# A nanobody against an Escherichia coli microcompartment protein

The binder covered one face of a helix in an Escherichia coli microcompartment protein, the edge of the neighbouring β-strand and part of the C-terminal tail. All structures and binding effects here were computed and would need experimental confirmation.

Target sequence: MNSLGVIETRGLVAAIQAVDAACKAAGVTCIGYRKVGSGLVTVCFDGEISAVYTAIERGIAVASATDHQANHW

Starting nanobody (VHH) sequence: QVQLQESGGGLVQAGGSLKLSCTASGLTFSNLSMGWFRQIARKKREFVASIGVRIGTTNYLDSVKGRFIISRDDAKNTLYLQMNSLKPEDTAVYYCAARDYRSISVSYDRYDYWGQGTQVTVSS

Co-folded model of the target and the binder:
């Protein structure tokens, strides 16, 4: 049974780089992108749960490196 | 009850080194993706470094890359930040942060657990 993985980024550039890294790191398939408002983009990918966790780890790291002003709290 | 406790801060001269530690209690440490953030006076809290748990992916703020090293010791439930070649600009309160890696929906800047911070002061 496959699971849906989701990464949220600020901006489309970060999202594209995150999904690229996620798909290279693990056996997941990119399903698509969705703008969710306020400059946020959600990227979705599908795979076995173990692959999804690995893909998320790598994709998040790349997205963090891409975002110019990432840390808002 | 989950708690993160930082230690190792202090006063150091520019060019010096400090090693920060963060101990976690109340959670299974091997499930935690963790990171360090800092708050420089009158600025927003900024990302410093992160370390994943699945494959150990590390990431660094560009201005600290090559000077800071994030690491973890799962046997001791401890996260570390080795800070070398410190500059006055690194003066800040440093925070340990954690999230459970098993979320399938994540934002890169969202952490669920935070410590209270430790002061690092770098004199020129």
């Amino acid at each position: 049974m496959n699971s849906l993985g989701v990464i949220e980024t600020r901006g489309l550039v970060a999202a594209i780089q995150a999904v690229d890294a996620a798909c290279k790191a693990a056996g997941v398939t990119c399903i698509g992108y969705r703008k969710v408002g306020s400059g946020l983009v959600t990227v979705c990918f599908d795979g076995e749960i173990s692959a999804v966790y690995t893909a998320i780890e790598r994709g998040i790291a790349v997205a963090s490196a891409t975002d110019h002003q990432a840390n808002h709290w | 009850q989950v708690q993160l406790q930082e230690s190792g801060g202090g006063l150091v001269q520019a060019g010096g080194s400090l090693k920060l530690s963060c101990t976690a209690s109340g959670l299974t440490f091997s499930n935690l993706s963790m990171g360090w953030f800092r708050q420089i006076a009158r600025k927003k809290r900024e990302f410093v470094a992160s370390i994943g748990v699945r494959i150990g992916t590390t990431n660094y703020l560009d201005s600290v890359k090559g000077r800071f090293i994030i690491s973890r010791d799962d046997a001791k439930n401890t996260l570390y930040l080795q800070m070398n070649s410190l500059k006055p600009e690194d003066t800040a309160v440093y925070y340990c942060a954690a999230r459970d890696y098993r979320s399938i929906s994540v934002s890169y800047d969202r952490y669920d657990y935070w410590g209270q911070g430790t002061q690092v002061t770098v004199s020129s």

Residues are numbered sequentially along each chain, not by an antibody scheme. In the starting model, the binder's CDR3 paired its backbone with target V6 and E8 like an added strand, and laid side chains along the helix from target V52 to D67. CDR2 gathered its backbone hydrogen bonds around target E57. Each variant was made from the best design so far, called the parent sequence, and compared with it. All mutations were in the binder.

## CDR3 and CDR2 along the strand and helix

The complex formed with the binder bearing S107A was predicted to be about as tight as with the parent sequence, which was kept. The serine had only grazed target E8 and I60, so there may have been little to lose. The variant could not be placed reliably, leaving the alanine's contacts unknown.

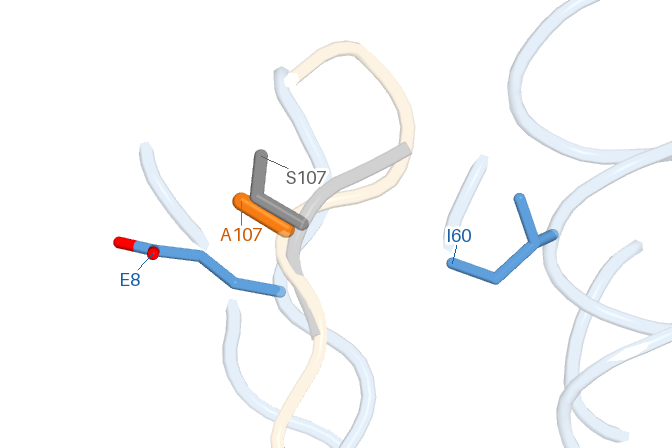
S107A beside target E8 and I60, with the old side chain gray, the new one orange and target residues blue. Here and below, any dashes link polar atoms that lie close in one sampled model; a bond that most other predictions lack is treated as absent in the text.

Once G52L and R102L were made, the binder was expected to grip the target more loosely. Binder G52 had sat at the fringe of target E57, while R102 had rested on target Y53 and made a backbone hydrogen bond to it. Leucine may have crowded the glycine's place in CDR2, but with no dependable model neither mutation could be blamed.

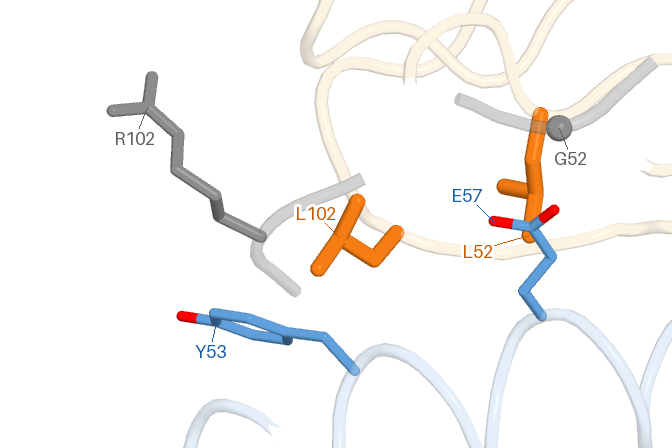
R102L and G52L near target Y53 and E57, with the variant laid onto the earlier design's pose.

Under I104L, S105Y and D109T, predicted binding was better, and this variant became the parent sequence. Binder L104 kept the backbone bond to target V6 and the contact with Y53, though not with V52. Where serine had hardly reached target V6, Y105 spread across V6, E8 and T42 and hydrogen-bonded to E8. Binder T109 gave up the salt bridge to target R10, and binder N59 gained a hydrogen bond to target S64. A broad ring covering the strand was a plausible source of the gain, although the three mutations were not separated.

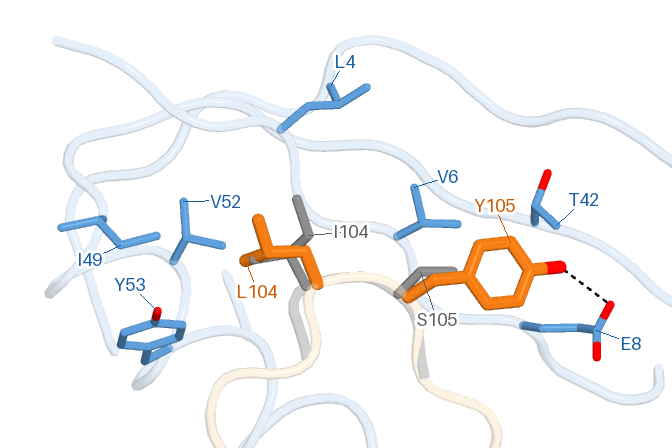
I104L and S105Y among target L4, V6, E8, T42, V52 and Y53.

With L104Y, the modelled association seemed to deteriorate. The backbone bond to target V6 survived, but the packing against target Y53 disappeared. This spot between strand and helix apparently suited a branched aliphatic side chain better than a long, rigid ring with a polar tip.

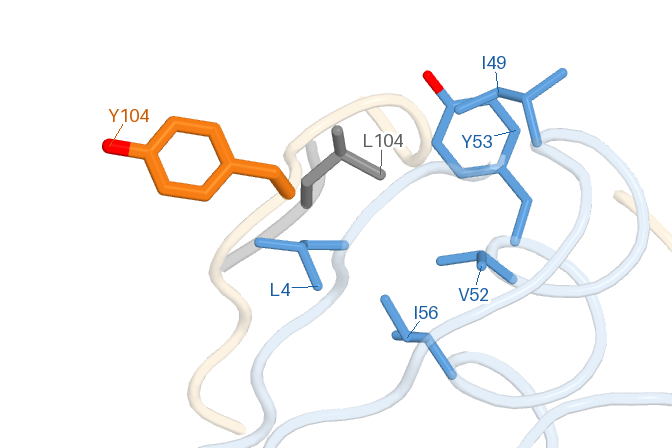
L104Y near target L4, I49, V52, Y53 and I56.

The complex bearing V53T, Y105S and T109D was predicted to be looser than with the parent sequence. Binder T53 lost valine's backbone hydrogen bond to target E57. Serine at 105 surrendered the tyrosine's hold on target V6, E8 and T42, and the restored D109 did not recover its salt bridge. Binder S107 and Y108 gained hydrogen bonds to target E8, while others, to target R10, S50 and S64, were lost. The result was consistent with a useful Y105, but V53T could also have contributed.

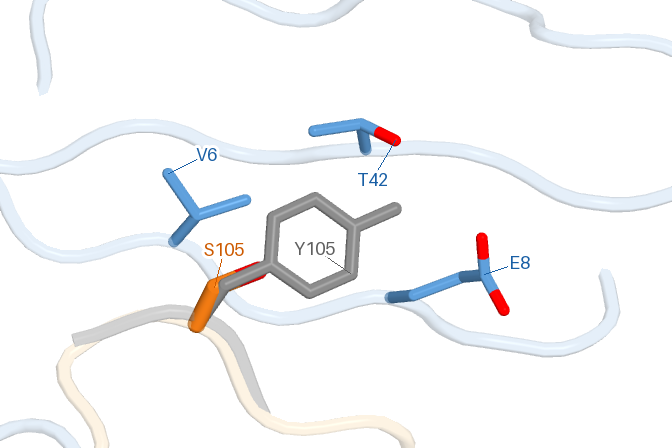
Y105S over target V6, E8 and T42.

## The surface around target Y53 and I56

Once Y101R and L104V were made, the binder was expected to hold the target far more loosely. Both original side chains had leaned on target Y53. Exchanging one for a charge and shortening the other may have uncovered that ring, though no trustworthy pose was obtained to show it.

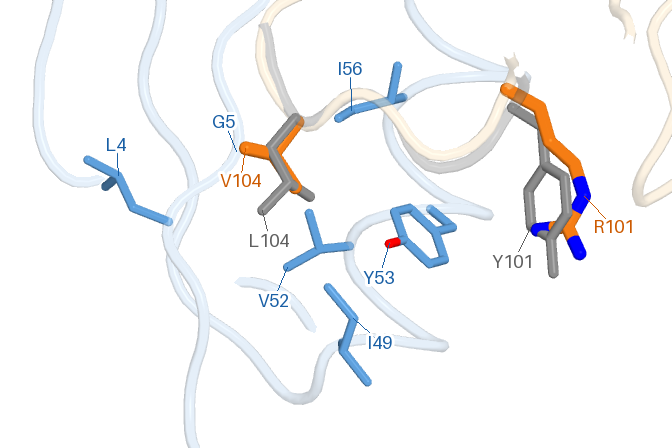
L104V and Y101R near target L4, V52, Y53 and I56.

Under Y101I alone, predicted binding was worse. Isoleucine scarcely reached target Y53, against which the tyrosine had packed. Binder R102 also left that ring and binder R54 lost its hydrogen bond to target S50, while S107 gained contact with target E8. Hydrophobicity alone seemed insufficient at 101, where the reach and flat face of a ring probably mattered.

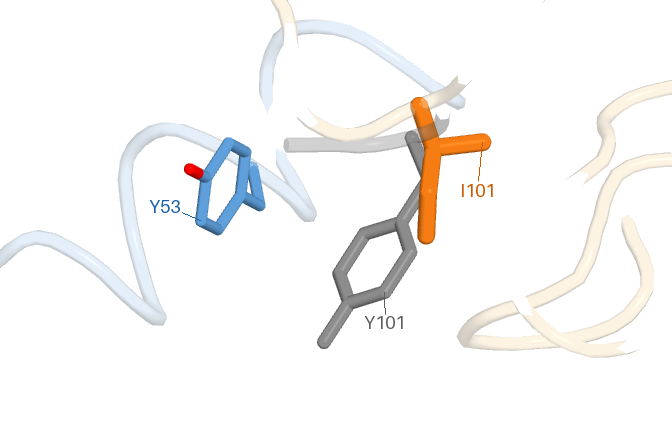
Y101I beside target Y53.

With I55R, L104Q and V106F, the computed association deteriorated sharply. Binder I55 had lain against target T54 and E57, and L104 against Y53. Binder V106 had bonded to the backbone of target V6 and E8 while pressing its side chain onto I56 and I60. Added polarity at 104 or bulk at 106 could have disrupted this nonpolar seam, but the variant's placement was too uncertain to tell.

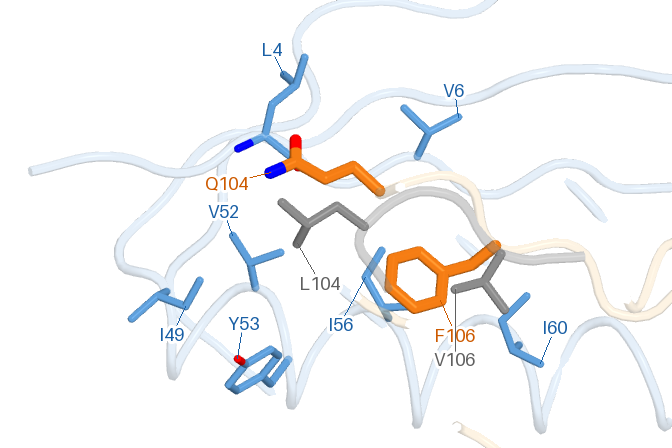
V106F and L104Q among target L4, V6, Y53, I56 and I60.

The complex bearing R99K, V106I and S107G was predicted to be much looser than with the parent sequence. Binder R99 had only brushed target I60, and S107 had been similarly peripheral, whereas V106 lay at the centre of the strand pairing. An extra carbon there, or a more flexible backbone beside it, might have upset the fit. No reliable structure was available to distinguish these explanations.

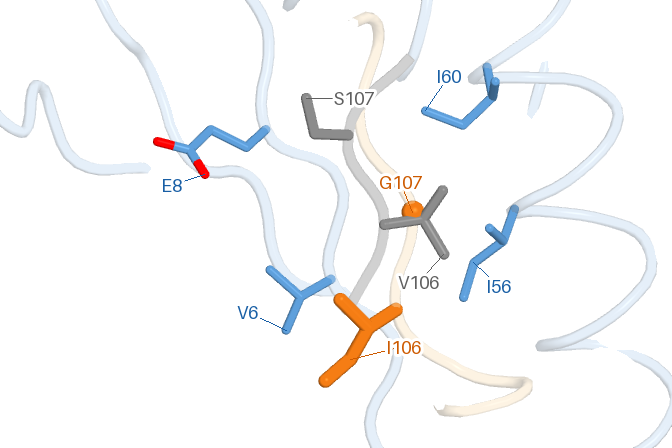
V106I and S107G near target V6, E8, I56 and I60.

## CDR3 beside target T9 and A63

Once Y108A was made, the binder was expected to grip the target far more tightly, and this variant became the parent sequence. The tyrosine had touched target T9, I60, A63, S64 and D67, with hydrogen bonds to D67 and the R10 backbone. Alanine still packed on target T9 and A63, and its backbone bonded to E8 and S64. Further along, binder Y101 and L104 both gained target I56, and L104 regained V52, although binder R54, N59 and R102 each lost an interaction. Removing the ring probably let CDR3 settle more closely between strand and helix. A side chain with many contacts had not necessarily been the best fit.

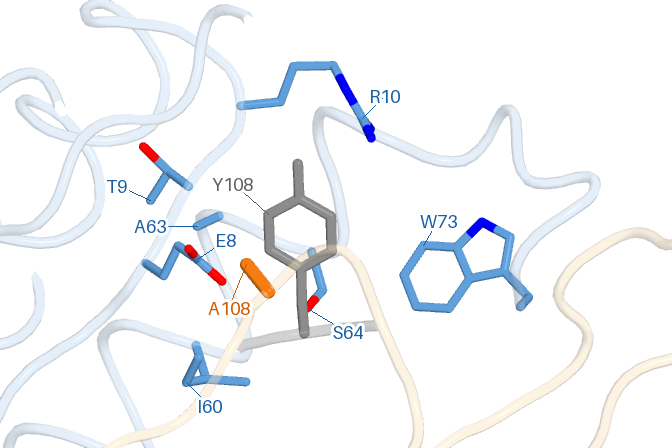
Y108A among target E8, T9, R10, I60, A63 and S64.

## CDR2 at target E57 and the middle of CDR3

Under R54F, I55R and G56Y, predicted binding was far worse. Binder positions 54 and 55 kept their backbone bonds to target E57 but lost their packing, on target Y53 and on E57 and R58 respectively. Binder Y56 lost the glycine's bond to E57. Contacts with target V52 and W73 also fell away, as did that of binder Y101 with Y53. The turn may have needed glycine's backbone freedom, and the new arginine may have been unwelcome near target R58.

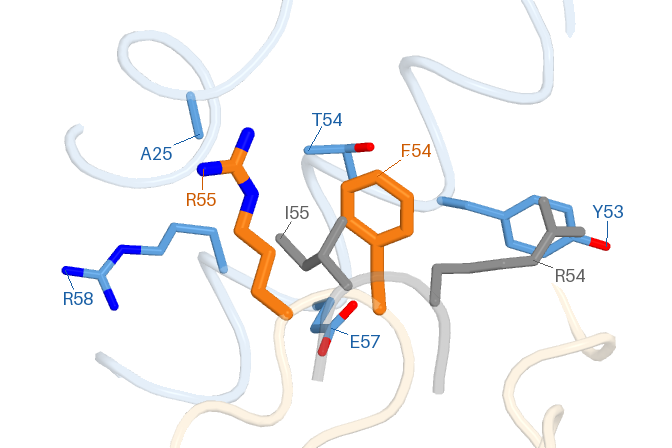
I55R and R54F near target Y53, T54, E57 and R58.

With R54V, L104F and Y105M, the modelled association seemed to weaken greatly. Binder V54 kept the arginine's contacts and added target T54. However, F104 lost both the backbone bond to target V6 and the packing on V52, Y53 and I56. Methionine at 105 still covered target V6 and E8, but missed T42 and the hydrogen bond to E8. The losses at 104 echoed L104Y and again suggested a poor site for a ring, though the cost could have been shared.

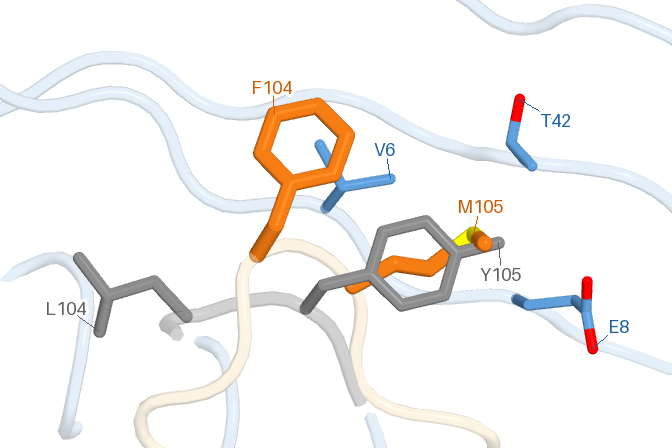
L104F and Y105M near target V6, E8 and T42, with the old binder laid onto the new pose.

## Target E8 and the tail at W73

The complex bearing S107G alone was predicted to be much looser than with the parent sequence. In this parent, binder S107 hydrogen-bonded to target E8. Glycine lost that bond, and binder Y111 came away from target W73. Since alanine had been tolerated in the starting design, the missing hydroxyl may not have been the whole explanation: glycine's flexibility could also have loosened the paired strand.

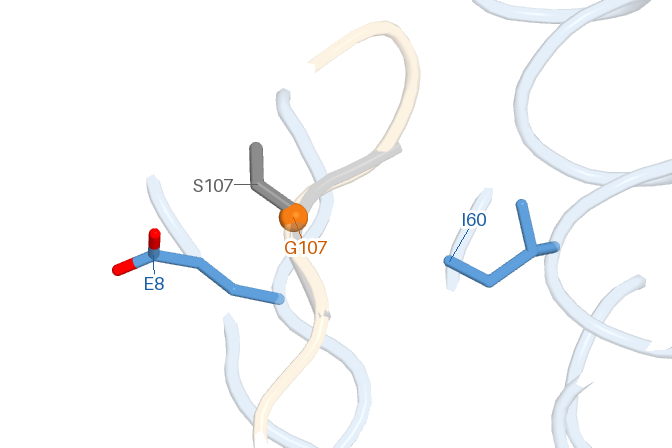
S107G beside target E8 and I60.

Once S107P and Y111T were made, the binder was expected to hold on far more weakly. The mutations removed the serine that bonded to target E8 and the ring that lay on target W73. Proline lacks a backbone NH and generally fits β-strands poorly, but no credible pose emerged to show which change mattered.

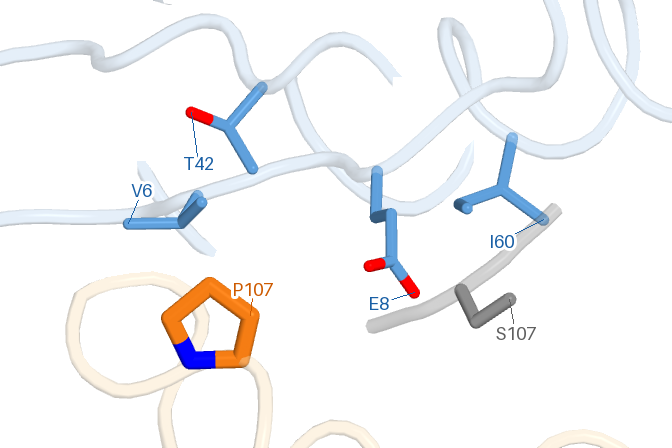
S107P near target V6, E8, T42 and I60, with the variant laid onto the earlier design's pose.

Under R102S and Y111F, predicted binding was better, and both were carried into the new parent sequence. Binder position 102 was only in marginal contact with target Y53, before and after, and F111 packed on target W73 as the tyrosine had. Neither the long cationic side chain nor the hydroxyl appeared necessary, but the contacts did not explain the gain.

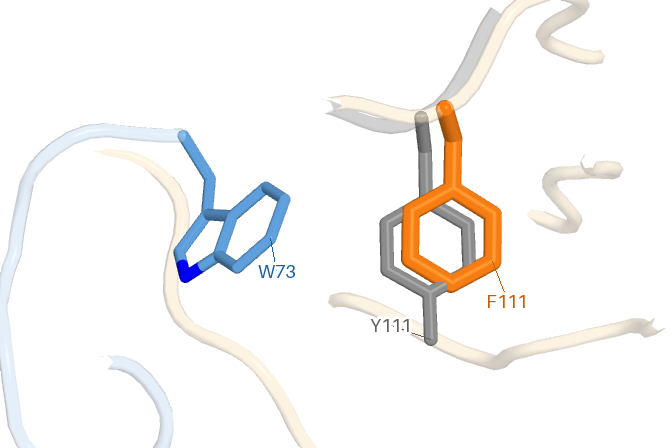
Y111F against target W73.

## The strand face and the central helix

With R54K and S107F, the computed association seemed to decline. Lysine preserved the contacts with target Y53 and E57, and phenylalanine packed on target E8, as serine did in this parent. Nearby, however, binder Y105 lost its packing on target E8 and T42, and binder R110 lost a salt bridge to E8. The new ring may have displaced these neighbours, although it was not tested alone.

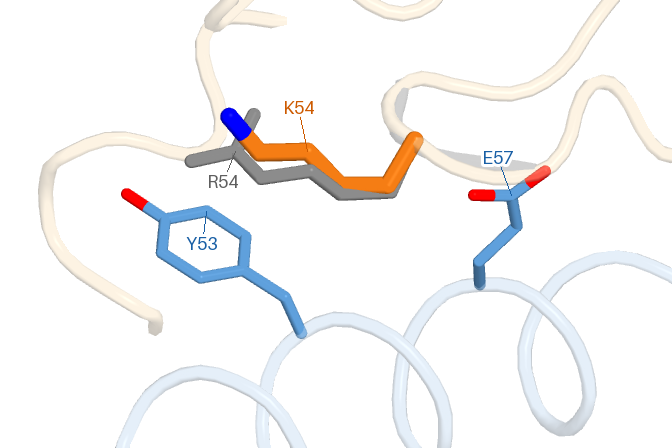
R54K beside target Y53 and E57.

The complex bearing G52P, Y101L and Y105H was predicted to be far looser than with the parent sequence, and the binder shifted position. Binder L101 abandoned the tyrosine's contacts with target Y53, I56 and E57, while neither H105 nor P52 made lasting contact. Binder V53 and G56 lost their backbone bonds to target E57, and R54 left target Y53. The helix and strand contacts were disturbed together, so no single cause could be assigned.

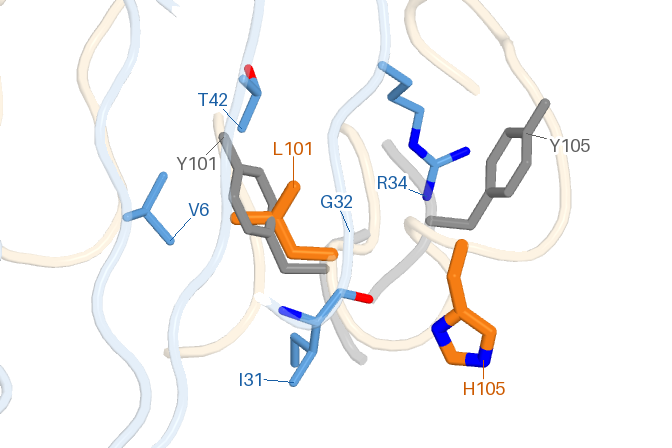
Y101L and Y105H with target V6, I31, G32, R34 and T42, with the old binder laid onto the new pose.

## The whole interface

The best design carried R102S, I104L, S105Y, Y108A, D109T and Y111F. It was predicted to bind far better than the starting nanobody, and its interface was modelled with confidence.

Final sequence: QVQLQESGGGLVQAGGSLKLSCTASGLTFSNLSMGWFRQIARKKREFVASIGVRIGTTNYLDSVKGRFIISRDDAKNTLYLQMNSLKPEDTAVYYCAARDYSSLYVSATRFDYWGQGTQVTVSS

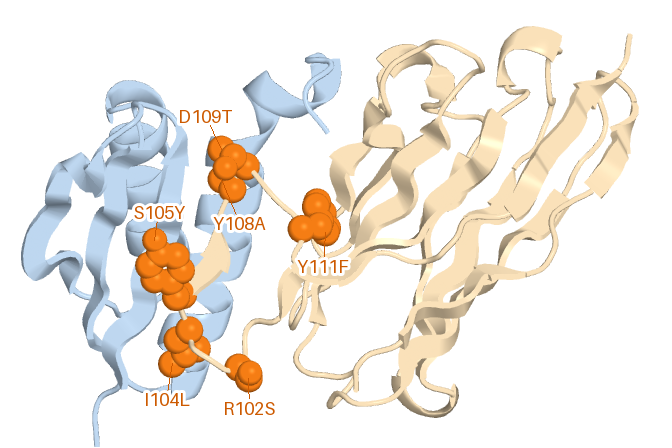
The final complex, with the target pale blue, the binder pale orange and side chains that differ from the start as orange spheres.

The predictions favored a CDR3 that paired with target V6 and E8 through the backbone of binder positions 104, 106 and 108. Its helix-facing side chains were aliphatic and modest in size: leucine at 104 against target L4, V52, Y53 and I56, valine at 106 against I56 and I60, and alanine at 108 against A63 and S64. Aromatic rings were favored on the surrounding surfaces, with binder Y101 on target Y53, Y105 across V6, E8 and T42, and F111 on W73. Binder CDR2 positions 53 to 57 held target E57 through backbone hydrogen bonds, and binder R110 supplied a positive charge for target E8.

The clearest things to avoid, from single mutations, were tyrosine at binder 104 or 108, isoleucine in place of the ring at 101, and glycine at 107. Combined mutations argued more tentatively against enlarging V106, placing proline or a ring at 107, and replacing the CDR2 glycines at 52 and 56.